Substitutions in an antibody Fv against a Bacillota 4Fe-4S binding protein

The target was a 4Fe-4S binding protein from Bacillota, or possibly one domain of it. The site consisted mostly of loops, with some helix and a short stretch of strand.

Target sequence: MAYSISDRCNGCGACKLLCPVSAIDGERKELHQINDLRCINCGVCGRICAQEAVFDEKGQLCSRIPRKQWALPVIDPPSCSACSMCVEICGKHALSISMPTFPGDLQVYAILSDQKACVGCGLCDLICPLGAITMEVPS

Starting Fv: VH: EVQLVQSGAEVKKPGSSVKVSCKASGYTFTKYLMHWVRQAPGQGLEWIGEIFPLLDAIKYNQKFKDRATLTVDKSTSTAYMELSSLRSEDTAVYYCARYDGGFYGGGFAVWGQGTLVTVSS VL: DIQMTQSPSSVSASVGDRVTITCKASQSIYKYLAWYQQKPGKSPKLLIYKANILESGVPSRFSDSGSGTDFTLTISSLQPEDFATYFCQQNLSRPYTFGGGTKVEIK

Modelled complex:
């Protein structure tokens, strides 16, 4: 089972734009469709949909959530090895490796360098082999 | 309809290995985290690790990382947990559990029936 | 590792009683807490996740309050099927950890 989009969809394309794995197709003002083979059940399309047209993998209607209430990755620098796996998995390009502060500085780590690009999917937390990332909901 | 069916109970000697299977049905196996948890007799629950079958992303509790191996067979929708160098304190019921709610902040919504592993000389 | 401390370890109660179980984390886990019910010889059953969302099919007499470090599971009117052991679990930080359990017994 995957997320699905009902005929309440007005074709705004927000879900297509934000999907971290590009699983959503549709033209502007037309019903959008989720490719169930690509969908990872992350919930992003459900919480962005202003028409509340999205059903989750259990067939339950998703409620829109304001974007500022979405979880964001928090990196623990001492735990991070700068392996870049989280940077590479992020389909929204919201993460990068910090810049060295001087030549030969080896104390670099992953950072959330573009917070506005983040969609709170949790893939970076999932892929981190060292447990250096936690998804936190802002207070 | 959603089910996790585990392999049967095992009796093992110290120093040996055990491999517990967990066959999933009624859902798309590759799209959910599978966790492994154990419970010693009369004791609480202890997390062993997790695997995301779609990406083969694996995390272990550090306590088990040198002895536990999590694998999946996507063609049979089956998860496996192998624990090596068994000791008497590894005697426990071992559970597989499907995680619901995406990748964080959810819960273990579907559990296997448990597999008793007894380690004795 | 985040330690989860449950209290009490057991409670004797009668049908109809209000039962409260507390769970304390050794550091803030925000709302990343789940509650499970386990009957003898059975697998655990998810009751609540994110510290206040009832799993589908769980009766409304079960509720949770709290955030940060201190959480409470409440059974507003105990039913015969509620005699079981209850566990809390944090899922903020790996390794995920469980409380020691609270056994709810018939008085």
């Amino acid at each position: 089972m995957a997320y699905s989009i009902s005929d309440r969809c007005n074709g705004c394309g927000a879900c297509k734009l934000l999907c971290p794995v590009s699983a959503i197709d549709g033209e502007r003002k037309e019903l959008h469709q989720i490719n169930d083979l690509r969908c990872i059940n992350c919930g992003v399309c459900g919480r962005i949909c202003a028409q509340e047209a999205v059903f989750d993998e259990k067939g339950q209607l998703c409620s829109r959530i304001p974007r500022k209430q979405w979880a964001l990755p928090v990196i623990d620098p001492p735990s991070c090895s700068a392996c870049s796996m989280c940077v590479e998995i992020c389909g929204k390009h919201a993460l990068s490796i910090s810049m060295p502060t001087f030549p030969g500085d080896l104390q670099v780590y992953a950072i959330l360098s573009d917070q506005k690009a983040c969609v709170g999917c949790g893939l970076c937390d999932l892929i981190c082999p060292l447990g250096a990332i936690t998804m936190e909901v802002p207070s | 309809e959603v089910q996790l069916v585990q392999s049967g109970a095992e009796v093992k000697k110290p120093g040996s290995s055990v491999k517990v299977s967990c066959k999933a049905s009624g859902y798309t196996f590759t799209k959910y985290l599978m966790h492994w948890v154990r419970q010693a007799p009369g004791q609480g629950l202890e997390w062993i690790g997790e695997i995301f079958p779609l990406l083969d992303a694996i995390k272990y509790n550090q306590k088990f990382k040198d002895r536990a191996t999590l694998t999946v067979d996507k063609s049979t929708s089956t998860a496996y947990m192998e624990l090596s160098s068994l000791r008497s304190e590894d005697t426990a019921v071992y559970y597989c559990a499907r995680y619901d709610g995406g990748f964080y902040g959810g819960g273990f919504a579907v559990w296997g029936q448990g597999t008793l592993v007894t380690v004795s000389s | 590792d985040i330690q989860m401390t449950q209290s009490p370890s057991s409670v004797s109660a009668s049908v109809g009683d209000r039962v409260t179980i507390t769970c304390k984390a050794s550091q803030s886990i925000y709302k990343y807490l789940a509650w499970y019910q386990q009957k003898p010889g059975k697998s655990p059953k998810l009751l609540i996740y994110k510290a206040n969302i009832l799993e589908s099919g769980v009766p409304s007499r079960f509720s949770d309050s709290g955030s940060g470090t201190d959480f409470t599971l409440t059974i507003s009117s105990l039913q015969p099927e509620d005699f079981a052991t209850y566990f809390c679990q944090q899922n903020l930080s790996r390794p995920y950890t469980f409380g020691g359990g609270t056994k709810v017994e018939i008085k």

All structures and outcomes here came from computation, and none was measured in an experiment. Numbering is sequential along each chain; binder residues are marked VH or VL, and unmarked ones belong to the target.

The first candidate was VL Y32V, at a CDR-L1 tyrosine that only grazed A71, M135 and V137. The substitution likely disfavored complex formation, and strongly. No reliable pose emerged. Such light contacts did not explain so large a loss, though the ring may have supported neighboring loops.

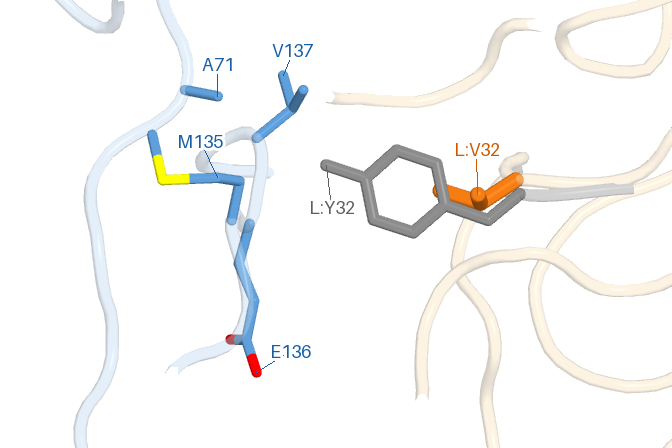
VL Y32V laid onto the earlier pose near A71, M135, E136 and V137, with the old side chain gray, the new one orange and target residues blue. Throughout, dashed lines are the polar contacts of just the one model drawn; only those that persist from model to model count as bonds in the text.

The next candidate paired VL Y30I with VL Y32W, replacing that same tyrosine and another that packed against and hydrogen-bonded to E136. With this pair, predicted binding got worse. The isoleucine lay against Q69 and V137 and the tryptophan against I65, while VH Y104 lost its contact with A71 and its bond to the G120 backbone. New contacts elsewhere apparently did not compensate, and neither substitution could be blamed alone.

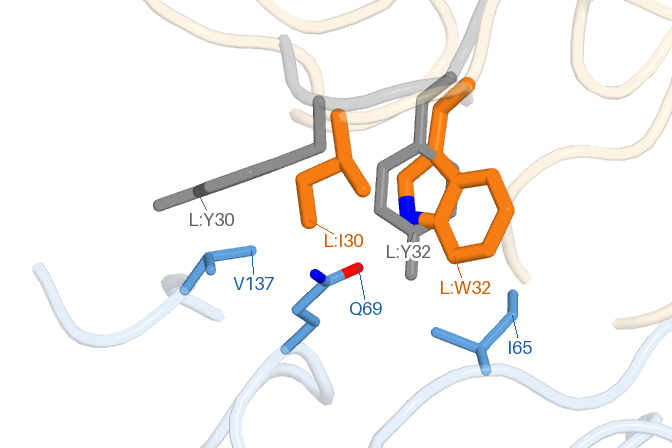
VL Y30I and VL Y32W near I65, Q69 and V137, with the old binder laid onto the new pose.

VL L92Y changed a CDR-L3 leucine that rested on T134 in the target's strand. According to the prediction, it made the binder better at holding the target, and it was carried forward. The tyrosine kept T134 and added packing and a hydrogen bond with E136. A polar tip probably suited this acidic neighbor, to which a leucine side chain could donate no bond.

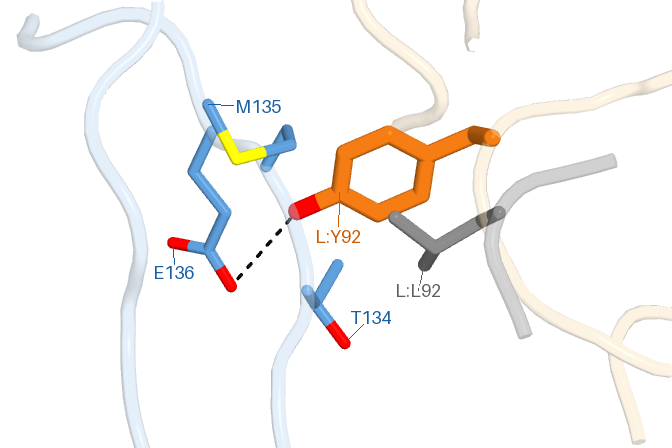
VL L92Y beside T134, M135 and E136.

VH K31S shortened a CDR-H1 lysine that hydrogen-bonded to the backbone of D36 and C39. This mutant was expected to bind more avidly than the best design so far, and took its place. The serine kept the C39 bond, and its own backbone bonded to N41. VH Y32 also gained contacts with M1 and N41, and VL Y30 a bond to the V137 backbone. The smaller residue may have let the loop settle closer.

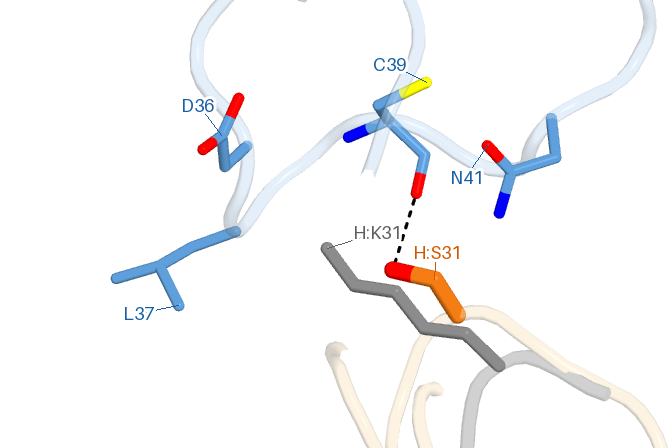
VH K31S beside D36, L37, C39 and N41.

VH L55Y and VH Y104T came together. The CDR-H2 leucine brushed I89, L123 and L126, while the CDR-H3 tyrosine lay against A71, G122 and M135 and bonded to the G120 backbone. In this binder, the pair reduced predicted binding. The new tyrosine packed against I89, L126 and I127, but the threonine hardly reached D125 and M135, and CDR-L1 lost contacts along M135 to V137. Removing the CDR-H3 ring was a plausible cause, although it was not tested alone.

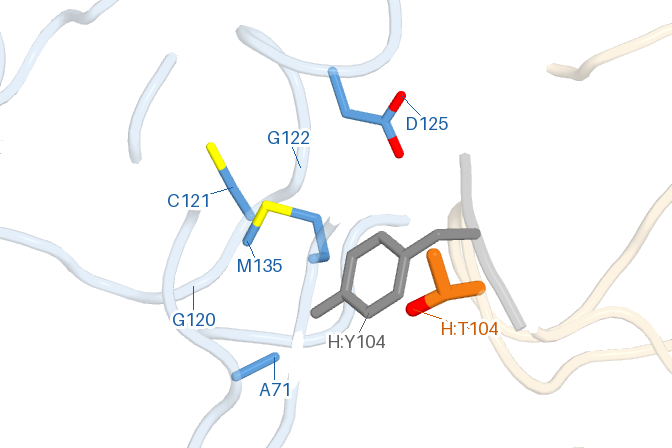
VH Y104T among A71, G120, G122, D125 and M135.

VH F103N replaced a CDR-H3 phenylalanine nestled against I40, G122, L123 and L126. The substitution likely disfavored complex formation. The asparagine kept L126 and bonded to the C121 backbone but gave up the other packing, and VH A57 and VH K59 lost contacts with L126 and C128, respectively. A hydrogen bond seemed a poor trade for covering a hydrophobic patch.

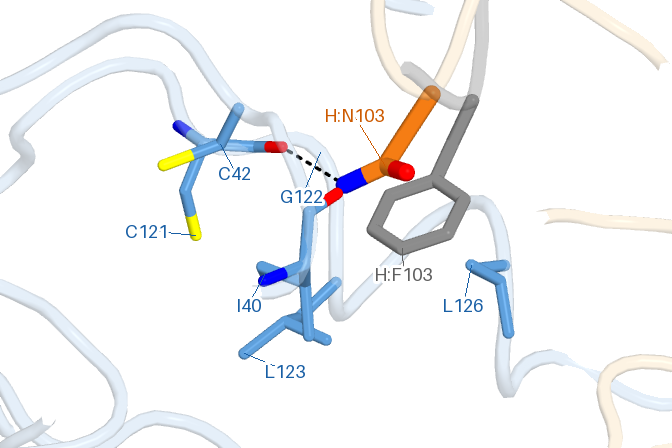
VH F103N among I40, C121, G122, L123 and L126.

Another candidate combined VH S31N, at the serine bonded to C39 and N41, with VL R94Y, at a CDR-L3 arginine salt-bridged to D125. Here, predicted binding got far worse. The complex could not be modelled with confidence. Tyrosine could not have preserved the charge pair, and asparagine might have crowded the target loop, but their effects were not separated.

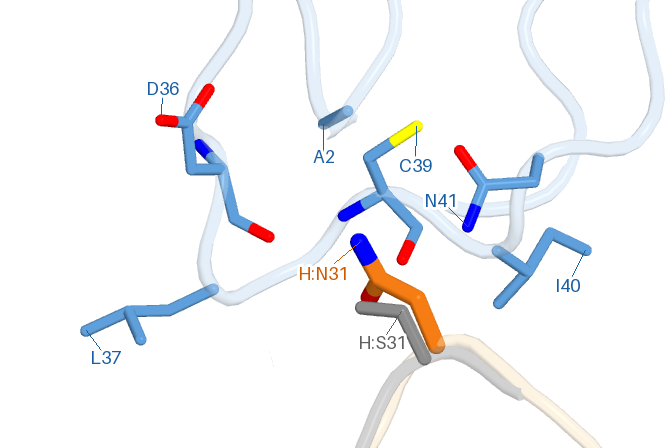
VH S31N laid onto the earlier pose near D36, C39, I40 and N41.

VH S31I with VH F103E altered the same serine and the phenylalanine on the hydrophobic patch. The double mutant was expected to bind far less avidly than the best design so far. It adopted a different pose, with the isoleucine touching I89 and bonding through its backbone to R38, and the glutamate close to the like-charged D25. Burying a charge on the original patch was probably costly, though the isoleucine may have contributed too.

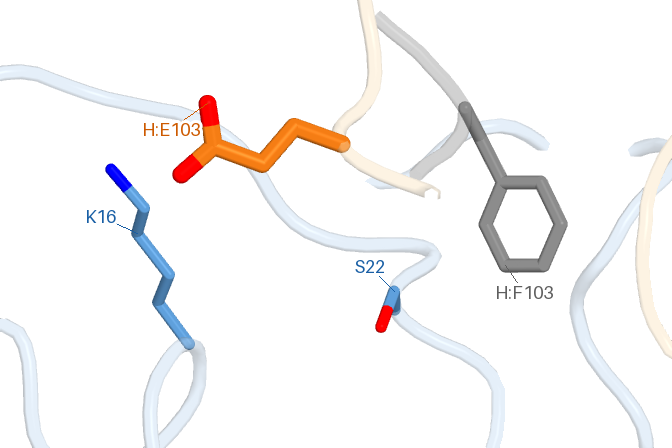
VH F103E near K16 and S22, with the old binder laid onto the new pose.

VL Y30R and VL Y92W replaced tyrosines that both leaned on E136. The former also bonded to the V137 backbone, while the latter bonded to E136 and touched T134. Together, the substitutions sharply reduced computed binding. With no trustworthy pose, contacts could not explain the result, but offering arginine near an acidic residue was evidently not enough in this pairing.

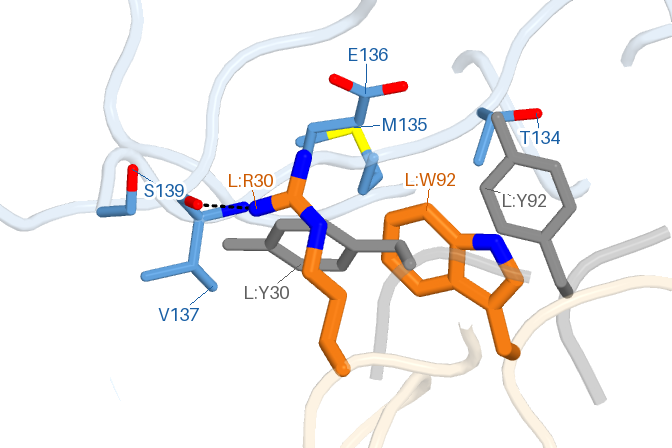
VL Y30R and VL Y92W near T134, M135, E136 and V137.

VH S31E changed only the serine that bonded to C39 and N41. It likely disfavored complex formation by a wide margin, and no dependable pose was found. Since lysine had been tolerated, length alone seemed an unlikely reason. More plausibly, the carboxylate was repelled by D36 and could not donate hydrogen bonds to the loop's backbone carbonyls.

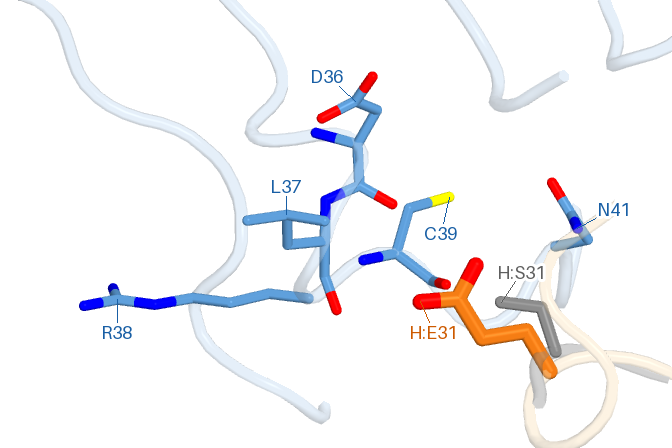
VH S31E near D36, R38, C39 and N41.

Next came VH Y32F with VL Y92H. The VH tyrosine bonded to the M1 backbone and packed against N41 and E57; the VL tyrosine contacted T134 and E136. With these substitutions, predicted binding got better, and both were carried forward. The phenylalanine packed against M1, N41 and E57 without the hydrogen bond, while the histidine kept T134 and the E136 bond but no longer packed on E136. The VH hydroxyl thus looked dispensable, but the contacts did not reveal why the pair helped or which member mattered.

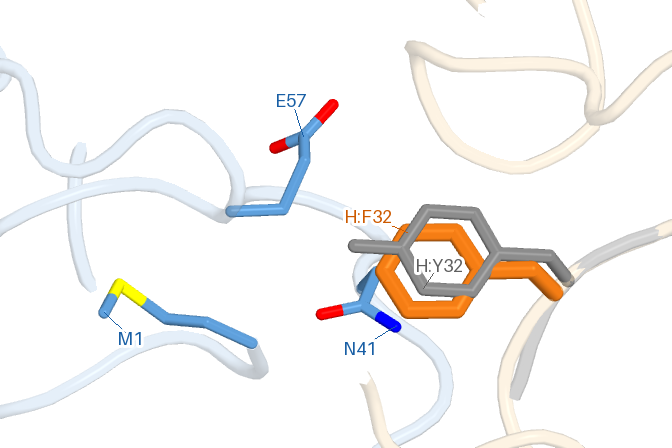
VH Y32F beside M1, N41 and E57.

VL E55D shortened a CDR-L2 glutamate that formed a salt bridge with K58. According to the prediction, the binder was about as good at holding the target as before, so the glutamate stayed. Aspartate made the same bridge, presumably because the flexible lysine could reach either acid.

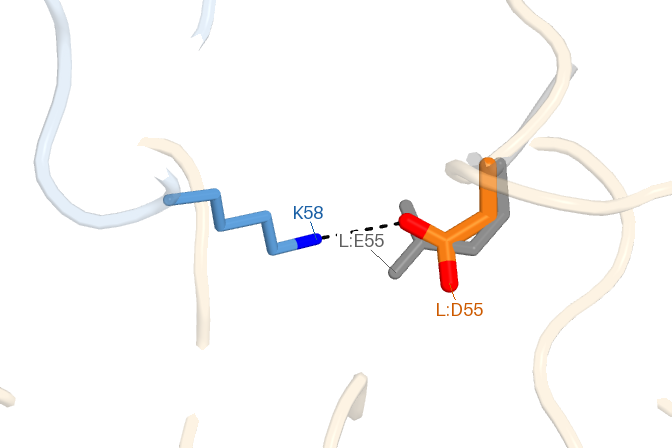
VL E55D beside K58.

VH G102T added a side chain to a CDR-H3 glycine that skimmed I40 and N41. This mutant was expected to bind less avidly than the best design so far. The threonine touched C42, but VH S31 lost a bond to the D36 backbone and VH D100 its packing on K58. A branched residue may have nudged the surrounding loops out of position.

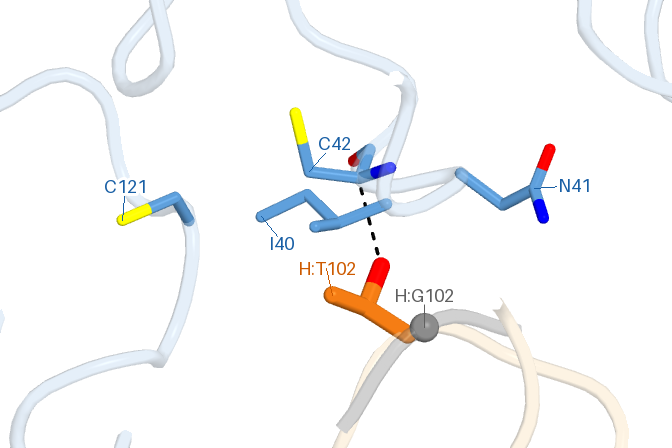
VH G102T near I40, N41, C42 and C121.

VL Y32L replaced a tyrosine that by now packed against M135 and bonded to its backbone. In this binder, it greatly reduced predicted binding. The leucine found no lasting contact, and despite some gains elsewhere, contacts of VH Y104 with G120, VL Y30 with V137 and VL H92 with T134 disappeared. Together with the valine and tryptophan candidates, this suggested that tyrosine's particular shape and hydroxyl organized this corner.

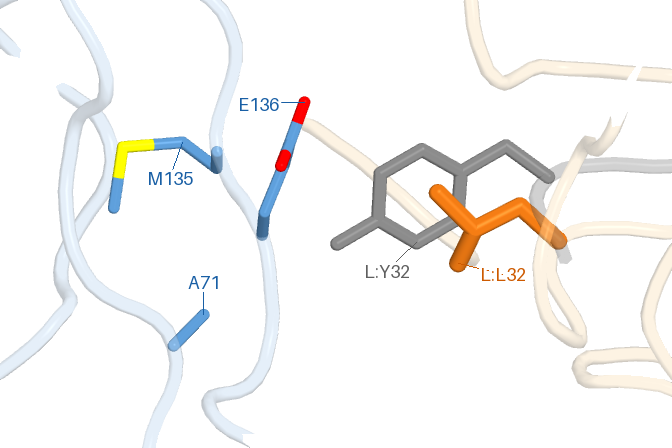
VL Y32L near A71, M135 and E136.

VH Y104W enlarged the ring that sat against A71, G120, G122 and M135 and bonded to the G120 backbone. For this substitution, predicted binding got much worse. Tryptophan retained only A71 and M135. As threonine had also failed to engage the glycine loop, the position seemed to need a hydroxyl held at tyrosine's reach.

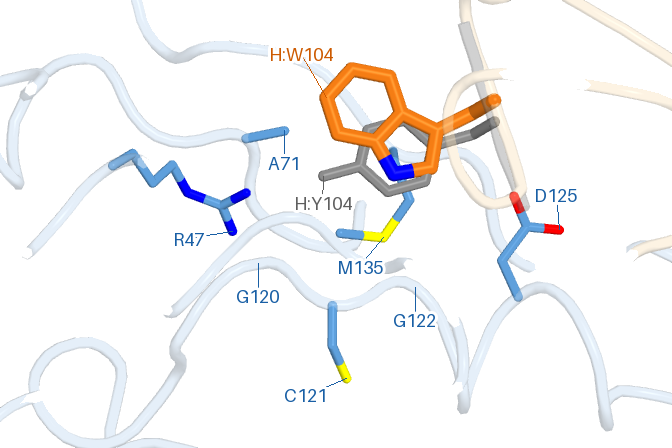
VH Y104W among R47, A71, G120, G122 and M135.

The best design overall carried VH K31S, VH Y32F and VL L92H, the last reached by way of tyrosine. It was predicted to bind far better than the starting Fv, with a confidently modelled interface.

Final Fv: VH: EVQLVQSGAEVKKPGSSVKVSCKASGYTFTSFLMHWVRQAPGQGLEWIGEIFPLLDAIKYNQKFKDRATLTVDKSTSTAYMELSSLRSEDTAVYYCARYDGGFYGGGFAVWGQGTLVTVSS VL: DIQMTQSPSSVSASVGDRVTITCKASQSIYKYLAWYQQKPGKSPKLLIYKANILESGVPSRFSDSGSGTDFTLTISSLQPEDFATYFCQQNHSRPYTFGGGTKVEIK

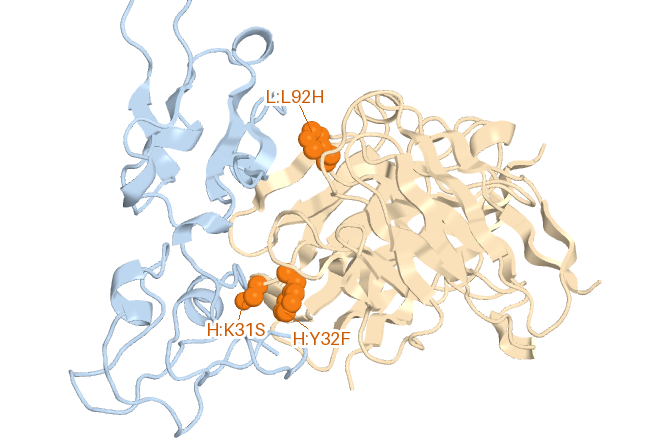
The whole final complex, with the target pale blue, the binder pale orange and side chains that differ from the start as orange spheres.

Against this target, the predictions favored an aromatic core: VH F103 on the I40, L123 and L126 patch, VH Y104 reaching the G120 backbone, and VL Y32 against M135. Around it they favored a small hydrogen-bond donor at VH 31, glycine at VH 102, and a ring able to bond to E136 at VL 92, with histidine there doing best alongside phenylalanine at VH 32. Either acid served at VL 55 opposite K58. The best design also retained VL Y30 on E136, VH K59 on the backbone around L126, and salt bridges from VH D100 to K58 and VL R94 to D125, though none of these was tested alone. The predictions argued against an acid at VH 31, polar replacements for VH F103, a branched residue at VH 102, and exchanging VH Y104 or VL Y32 for either smaller side chains or tryptophan.